The target is a DUF1292 domain-containing protein from Paenibacillaceae.

Target sequence: MEDHAHALKRISVLKEAYGNEVLLVDENGAEQPFALKAEFSLGSRCYAALQSPSMRKEDEVEMFLIVMGADGTPQLETIEGDEEWEAASEAYDELLFAENV

Starting nanobody, numbered sequentially along the chain: ELQLVESGGGLVQAGGSLTVSCAASGFTLSSYDTGWSRQAPGKERELVAAIDTDGDTYYADTVKGRFTISRDNAKNTLYLQMNSLKPEDTAMYYCAKYNTRGGVTLAYWGQGTQVTVSG

Predicted structure:
């Protein structure tokens, strides 16, 4: 548990490439702006917490995996495993507590 | 460094035609889905046309039959030819590169070029 805290680190990969928002495209081709709430590494993998305008009222976020594309730009993937998604969400909550302390 | 630079916007009268261009650097256009989106003041951004890596095209219903997307791979440049322009086509037009990975599609976009249709 204590070594886990040393593995958690803020990063700025998406912010450097895209700024404070990223555009995600839904199944119908609509481009949706998501606010970049946090980026962090947890061990060897990197994650982003993104928030659409509709999520803001409930202060919700969606968690994504950050990967590097072949062209050197960062890309996002869905987190397929429930355990990984929960771990990323818990890491995000830890970052929020650190900001409030 | 990845860049998309739009150009060719301007003022045009209704019924007129205009072609906007997007010069890409830092990546090969034909290796990615690419397209044009537009945003009018007070409105949400709208995908108007796209071309995939196989060369298949998509058009929004509002522009189908009037707009044509194409690319010149030798110049690494994407085009949108807009015919029969209407005042409602007035918007900032953005070139976009789309990356799809693991069920997520992310758009990278340029600064845009303004198209204003009067009349």
């Amino acid at each position: 548990m204590e070594d886990h805290a040393h593995a958690l680190k803020r990063i700025s990969v998406l912010k450097e490439a895209y700024g404070n928002e990223v555009l995600l495209v839904d199944e119908n081709g609509a481009e949706q702006p998501f606010a970049l709430k946090a980026e962090f590494s947890l061990g060897s993998r990197c994650y982003a917490a993104l928030q659409s305008p509709s999520m803001r009222k409930e202060d919700e976020v969606e968690m994504f995996l950050i990967v590097m594309g072949a062209d050197g730009t960062p890309q996002l993937e869905t987190i397929e495993g429930d355990e990984e998604w929960e771990a990323a969400s818990e890491a995000y909550d830890e970052l929020l507590f650190a900001e409030n302390v | 460094e990845l860049q998309l630079v739009e150009s060719g916007g301007g003022l045009v009268q209704a019924g007129g035609s205009l072609t906007v261009s997007c010069a890409a650097s830092g990546f090969t256009l034909s290796s990615y889905d690419t397209g044009w989106s537009r945003q009018a003041p007070g409105k949400e951004r709208e995908l108007v046309a796209a071309i995939d890596t196989d060369g298949d095209t998509y058009y929004a219903d509002t522009v189908k039959g009037r707009f044509t997307i194409s690319r010149d791979n030798a110049k690494n440049t994407l085009y949108l030819q807009m015919n029969s322009l209407k005042p409602e086509d007035t918007a900032m037009y953005y070139c976009a590169k789309y990356n799809t990975r693991g069920g997520v599609t992310l758009a990278y976009w340029g600064q845009g070029t303004q198209v204003t249709v009067s009349g």

All structures and binding outcomes here are computed predictions, not measurements.

## Variant 1

In the binder's CDR3 loop, G102 hydrogen-bonds through its backbone to target T78, and V104 rests against target F64, L76 and E77. What is G102K/V104I likely to do to binding?

Prediction: Likely enhance it. K102 forms a salt bridge with target E77, while I104 keeps valine's partners. The charge pair may explain the gain, though neither change is tested alone. This variant becomes the template, the design that further changes build on.

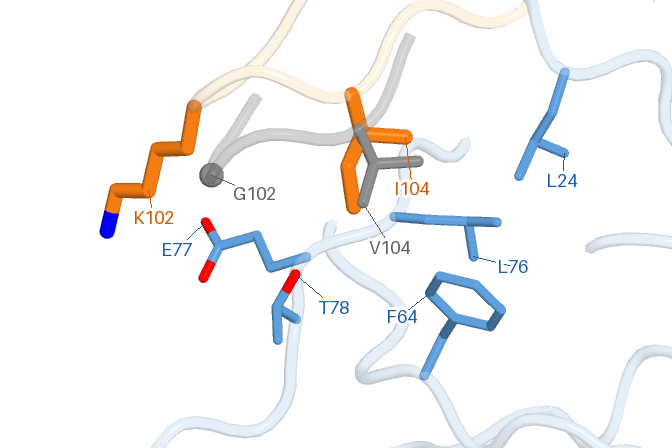
G102K/V104I near target F64, L76 and E77, with old side chains gray, new ones orange and target residues blue. Throughout, dashed lines are the polar contacts of just the one model drawn; the text follows the consensus of the predictions, so the two can differ.

## Variant 2

Binder I104 touches target F64, L76 and E77, while A107 lies against target L23 and pairs with its backbone. Does I104V/A107S improve affinity?

Prediction: Yes, computed affinity improves. V104 keeps the same neighbors, and S107 retains the backbone bond while adding a hydrogen bond to target E31. That hydroxyl plausibly helps, although contacts also shift elsewhere. The template now carries K102, V104 and S107.

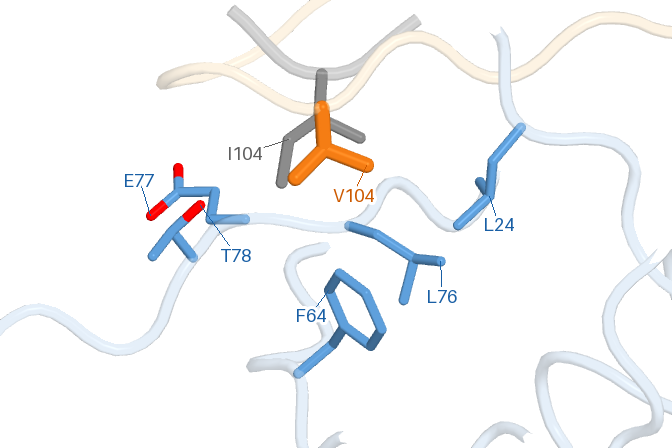
I104V beside target F64, L76 and E77.

## Variant 3

Binder N99 grazes target Y18 and Q75, V104 meets target F64 and L76, and S107 bonds to target L23 and E31. Does N99S/V104I/S107V leave binding intact?

Prediction: Yes, modelled binding is essentially untouched. S99 makes little contact, I104 keeps the same partners, and V107 rests against target E31 without hydrogen-bonding to it. Binder S37 regains a bond to E31, which may compensate. The template stays.

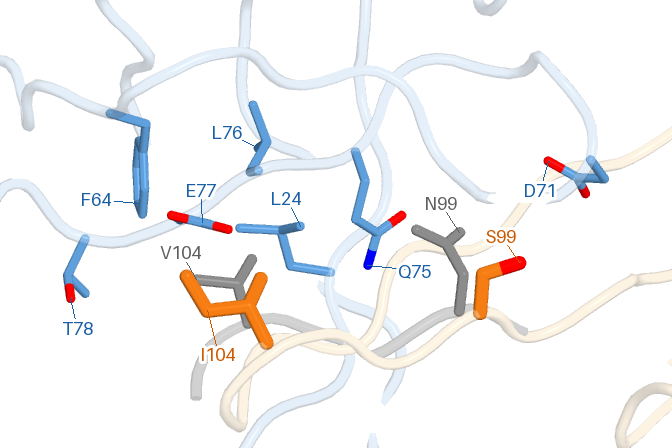
V104I and N99S near target F64, D71, Q75 and L76.

## Variant 4

Binder K102 pairs with target E77, V104 sits against target F64 and L76, and T105 lies along target V25, backbone bonded to backbone. Does K102N/V104N/T105I tend to improve or spoil binding?

Prediction: It is expected to spoil it badly. No reliable bound arrangement emerges. Losing a charge pair while placing a polar amide against hydrophobic residues is a plausible cause.

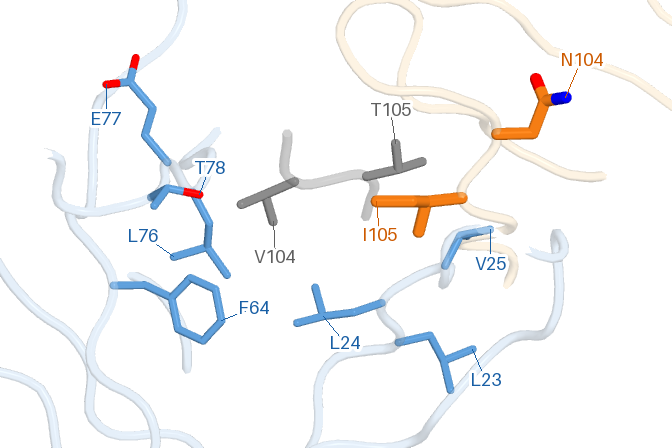
V104N and T105I overlaid on the template's pose, near target V25, F64 and L76.

## Variant 5

In CDR1, T28 and Y32 hydrogen-bond to target D71, while in CDR3, T105 pairs with the backbone of target V25. What is T28S/Y32F/T105P likely to do to binding?

Prediction: Likely diminish it greatly. The binder cannot be placed with confidence. Proline lacks the backbone NH used in strand pairing and phenylalanine lacks tyrosine's hydroxyl, so either could cost hydrogen bonds.

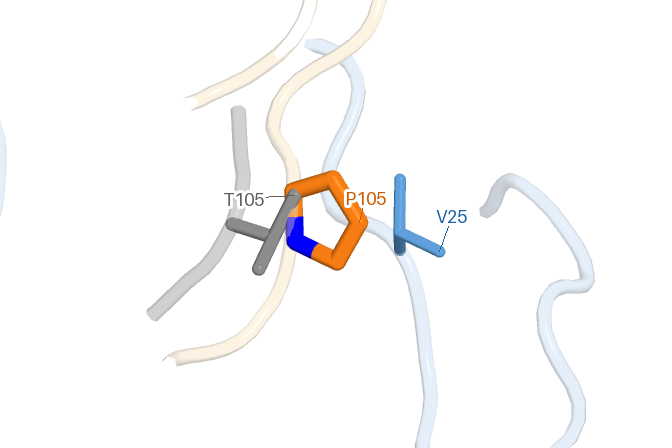
T105P overlaid on the template's pose, beside target V25.

## Variant 6

Binder K102 reaches target E77 and T78, V104 contacts target F64 and L76, and T105 adjoins target V25. Does K102N/V104S/T105H improve affinity?

Prediction: No, predicted affinity drops sharply. The bound geometry is uncertain. Serine is probably too small and polar for the hydrophobic patch, and asparagine cannot replace lysine's charge.

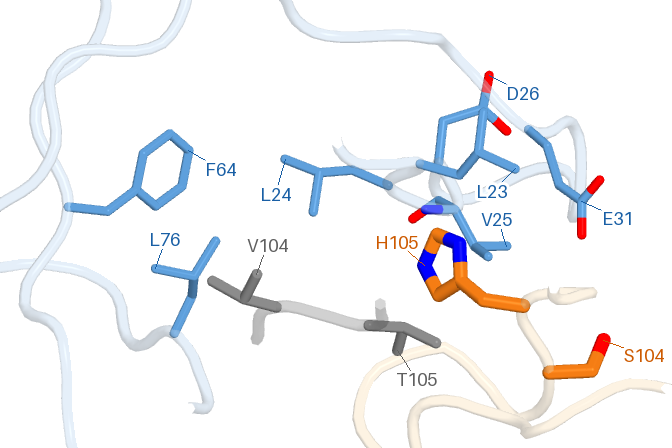
T105H and V104S overlaid on the template's pose, near target V25, F64 and L76.

## Variant 7

Binder V104 covers target F64 and L76, and S107 bonds to target L23 and E31. Does V104R/S107R leave binding intact?

Prediction: No, it severely impairs modelled binding. No convincing complex forms. Although the target is acidic, a long, charged arginine probably fits poorly on its hydrophobic patch, and the second arginine may crowd the paired strands.

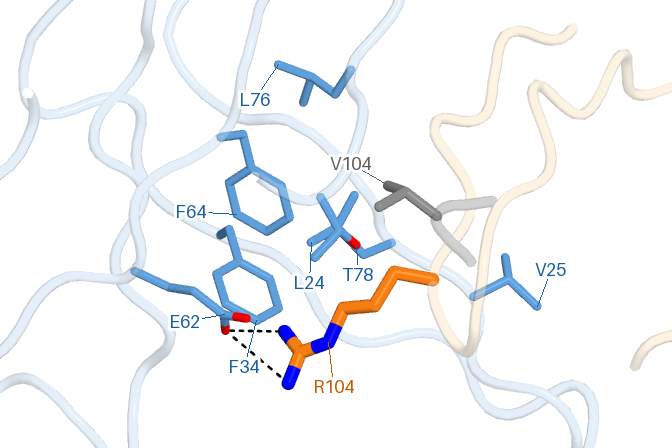
V104R among target L24, E62, F64 and L76.

## Variant 8

S31 in CDR1 has no lasting target contact, while binder T105 pairs with target V25. Does S31N/T105V tend to improve or spoil binding?

Prediction: It is expected to spoil it. N31 still has no steady partner, and V105 keeps threonine's contacts, so neither site directly explains the decline. Binder K102 trades its salt bridge to target E77 for a backbone bond with T78, which may contribute.

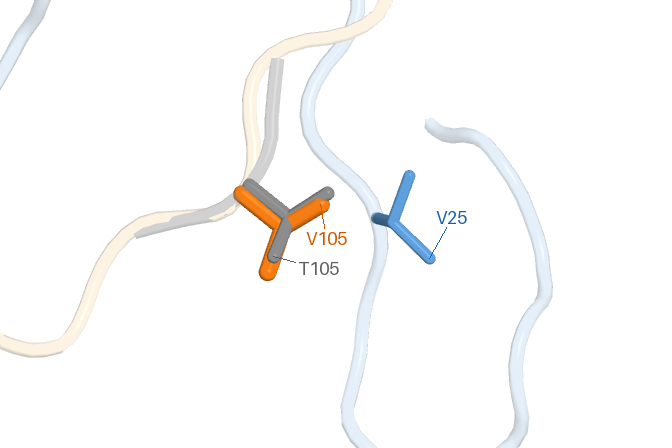
T105V beside target V25.

## Variant 9

T57 in CDR2 has no steady partner, while binder K102 engages target E77 and T78. What is T57I/K102S likely to do to binding?

Prediction: Likely diminish it a great deal. I57 gains no contact, and S102 only brushes target E77 and T78. Losing the salt bridge and hydrogen bond seems the likeliest cause, though an indirect effect of T57I remains possible.

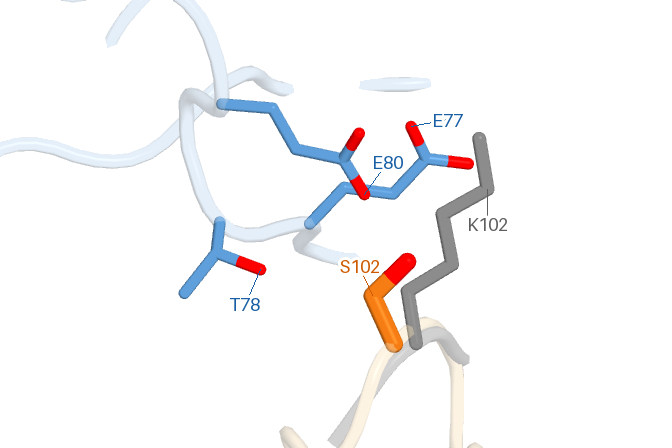
K102S near target E77, T78 and E80.

## Variant 10

Binder S31 makes no regular contact, and N99 only skims target Y18 and Q75. Does S31N/N99S improve affinity?

Prediction: No, computed affinity holds about steady. N31 grazes target D71, and S99 settles against target Q75. Both sites seem to tolerate these polar swaps, which points tentatively to T105V as the liability in variant 8. Variant 2 remains the template.

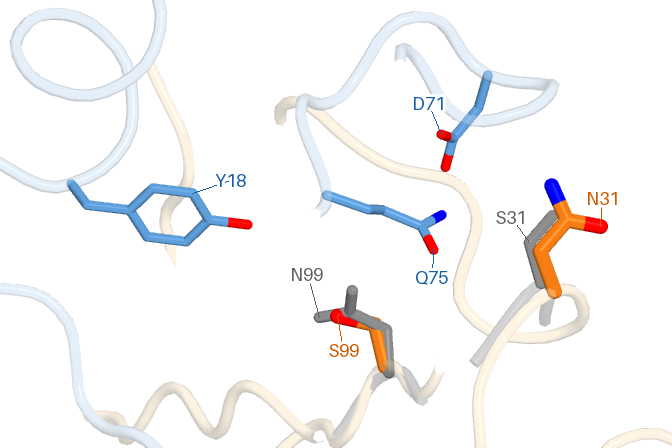
S31N/N99S near target Y18, D71 and Q75.

## Variant 11

Binder R101 lies across target V67 and Q75 and forms a salt bridge with E77. Binder N99 makes only light contact, and S107 bonds to target L23 and E31. Does N99P/R101N/S107N leave binding intact?

Prediction: No, predicted binding is heavily impaired. The binder finds no dependable position. Asparagine lacks arginine's reach and charge, and proline may distort CDR3, but the effects cannot be separated.

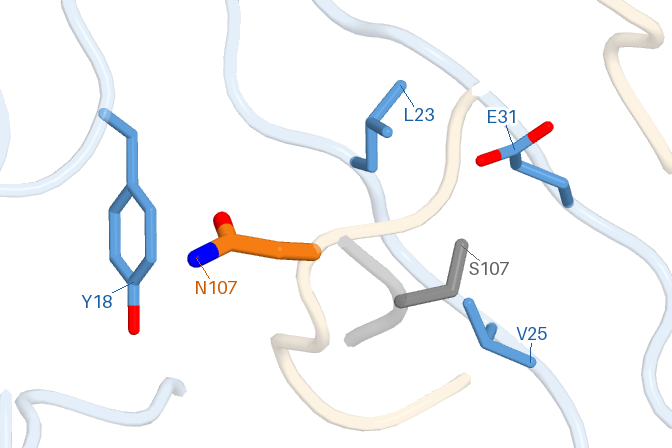
S107N near target L23, V25 and E31.

## Variant 12

The backbone of G26 in CDR1 bonds to target T73, binder N99 brushes target Q75, and R101 pairs with target E77. Does G26E/N99D/R101Y tend to improve or spoil binding?

Prediction: It is expected to spoil it severely. No trustworthy pose results. Adding two negative charges and removing a positive one probably works against this acidic surface.

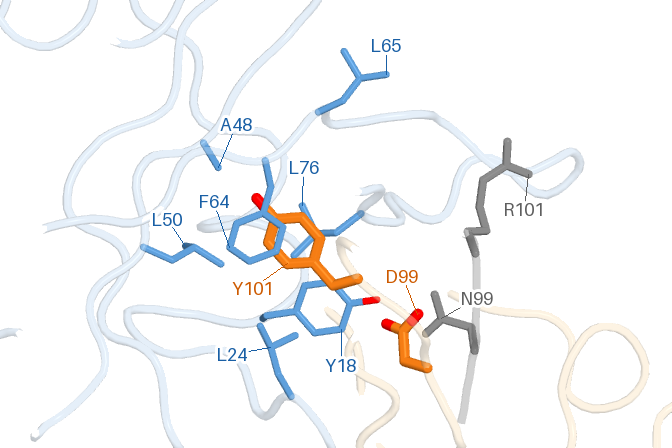
R101Y and N99D overlaid on the template's pose, with target Y18, F64 and L76.

## Variant 13

Binder K102 forms a salt bridge with target E77, and V104 touches target F64, L76 and E77. What is K102S/V104P likely to do to binding?

Prediction: Likely diminish it. S102 loses the salt bridge but hydrogen-bonds to target T78, while P104 nestles against target L24, F64 and L76. These polar and nonpolar contacts may explain why the decline is smaller than in variant 9, which also carries K102S.

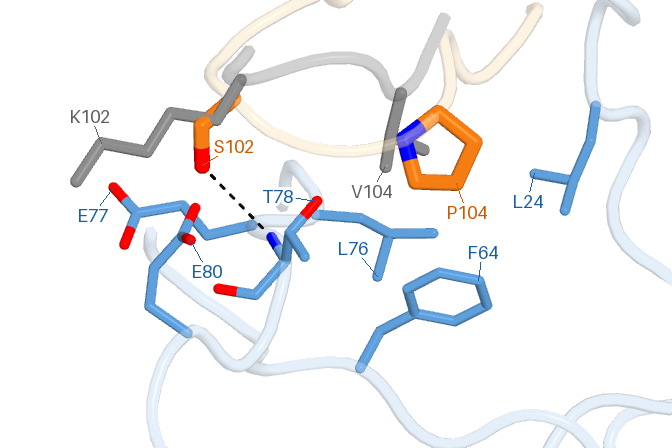
K102S/V104P near target L24, F64, L76, E77 and T78.

## Variant 14

Binder R101 spans target V67, Q75 and E77, and the S107 hydroxyl bonds to target E31. Does R101S/S107A improve affinity?

Prediction: No, modelled affinity drops. S101 hydrogen-bonds to target E77 but gives up the salt bridge and the contact with V67. A107 keeps only its backbone bond to target L23. Losses at both sites could contribute.

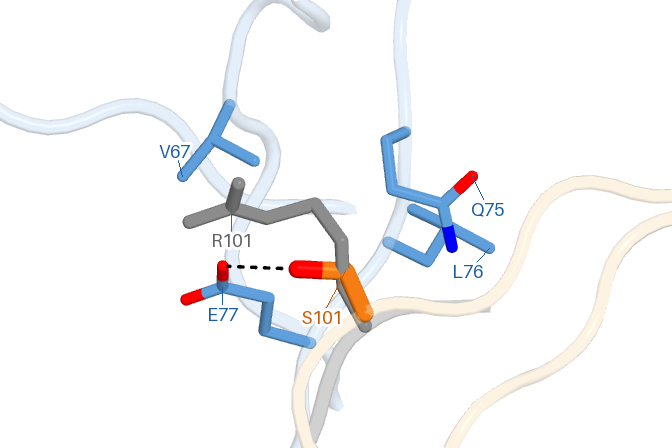
R101S beside target V67, Q75 and E77.

## Variant 15

Binder Y32 leans on and hydrogen-bonds to target D71, while R101 bonds to target Q75 and E77. Does Y32N/R101I leave binding intact?

Prediction: No, computed binding is far weaker. The complex is too uncertain to assign contacts. Isoleucine cannot reproduce arginine's polar bonds, and asparagine may be too short to stand in for tyrosine.

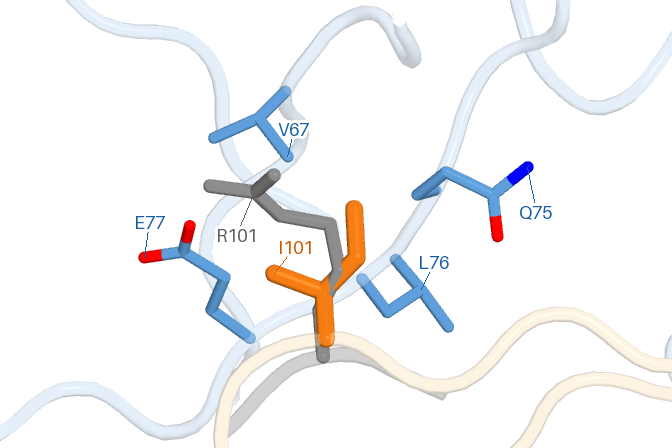
R101I beside target V67, Q75 and E77.

## Variant 16

Binder T105 and S107 pair with the target strand at V25 and L23, while N99 skims target Y18 and Q75. Does N99Q/T105F/S107Y tend to improve or spoil binding?

Prediction: It is expected to spoil it greatly. No clear binding mode appears. Two aromatic rings on the same face of the binder strand may be too bulky to let the backbones meet.

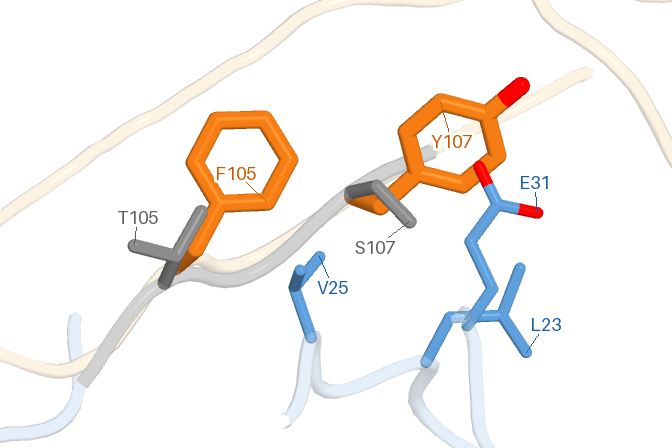
T105F and S107Y near target L23, V25 and E31.

## Variant 17

Y58 in CDR2 has no steady target contact. In CDR3, K97 grazes target Y18 and T73, and Y108 rests on target Y18. What is Y58G/K97L/Y108F likely to do to binding?

Prediction: Likely enhance it greatly. Neither G58 nor L97 holds a target contact, and F108 stays on target Y18, so the changed sites offer no direct explanation. Binder F27 now meets target Y18 and T73, and T28 packs against target D71. Removing a charge and a hydroxyl nearby may let CDR1 settle closer. All three changes enter the template.

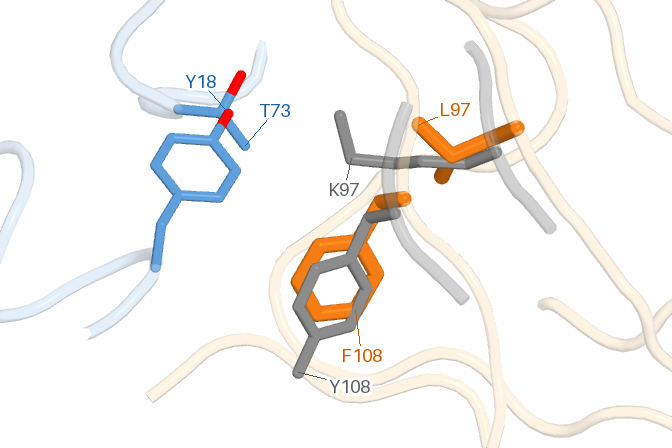
K97L and Y108F near target Y18 and T73.

## Variant 18

Binder Y32 hydrogen-bonds to target D71 and T73, K102 engages target E77 and T78, and S107 bonds to target L23 and E31. Does Y32F/K102R/S107I improve affinity?

Prediction: No, predicted affinity falls steeply. R102 preserves lysine's contacts. F32 and I107 both lie against the target, but the side-chain hydrogen bonds to its D71, T73 and E31 disappear. The added nonpolar contact apparently does not make up for them.

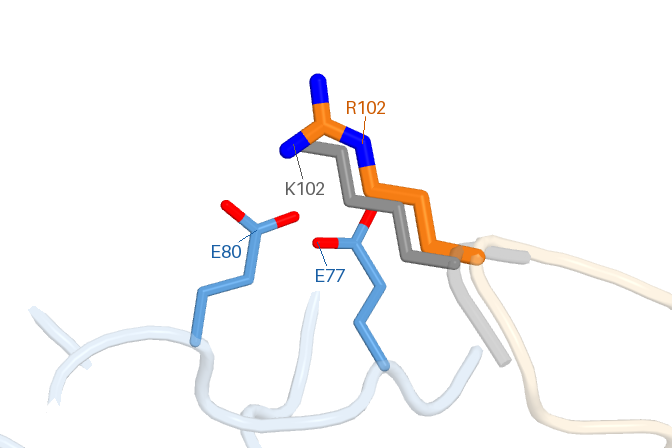
K102R beside target E77 and E80.

## What the target wants

The best design overall is variant 17, which carries Y58G/K97L/G102K/A107S/Y108F relative to the start. It is predicted to bind far better than the starting nanobody, with a confidently modelled interface.

Final sequence: ELQLVESGGGLVQAGGSLTVSCAASGFTLSSYDTGWSRQAPGKERELVAAIDTDGDTGYADTVKGRFTISRDNAKNTLYLQMNSLKPEDTAMYYCALYNTRKGVTLSFWGQGTQVTVSG

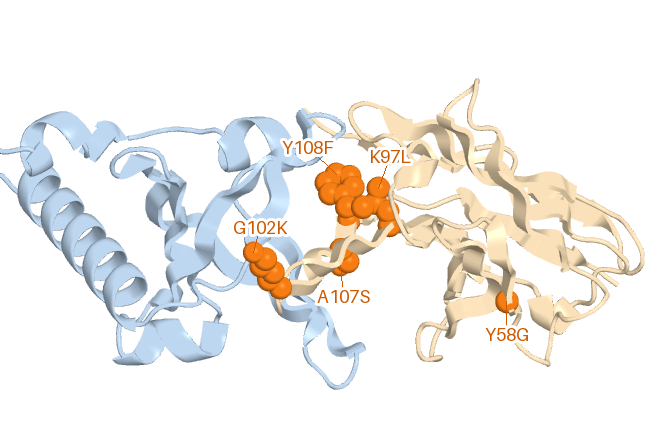
The final complex, with the target pale blue, the binder pale orange and side chains that differ from the start as orange spheres.

The predictions favor an interface carried mainly by CDR3. Positive side chains at binder 101 and 102 pair with target E77, and a compact hydrophobic residue at 104, valine or isoleucine, covers target F64 and L76. Binder 105 and 107 pair with the target backbone at V25 and L23, where threonine and serine fare well, the serine also reaching target E31. Valine at 107 is tolerated in one combination.

Around this core, binder F27, L106 and F108 gather at target Y18, and binder Y32 offers its hydroxyl to target D71 and T73. G58, L97 and F108 are favored as a set, with their separate contributions unknown.

The predictions disfavor combinations that remove the positive charge at binder 101 or 102, put a polar or charged residue at 104, place proline or bulky groups along the paired strand, replace Y32, or add acidic residues facing this already acidic target.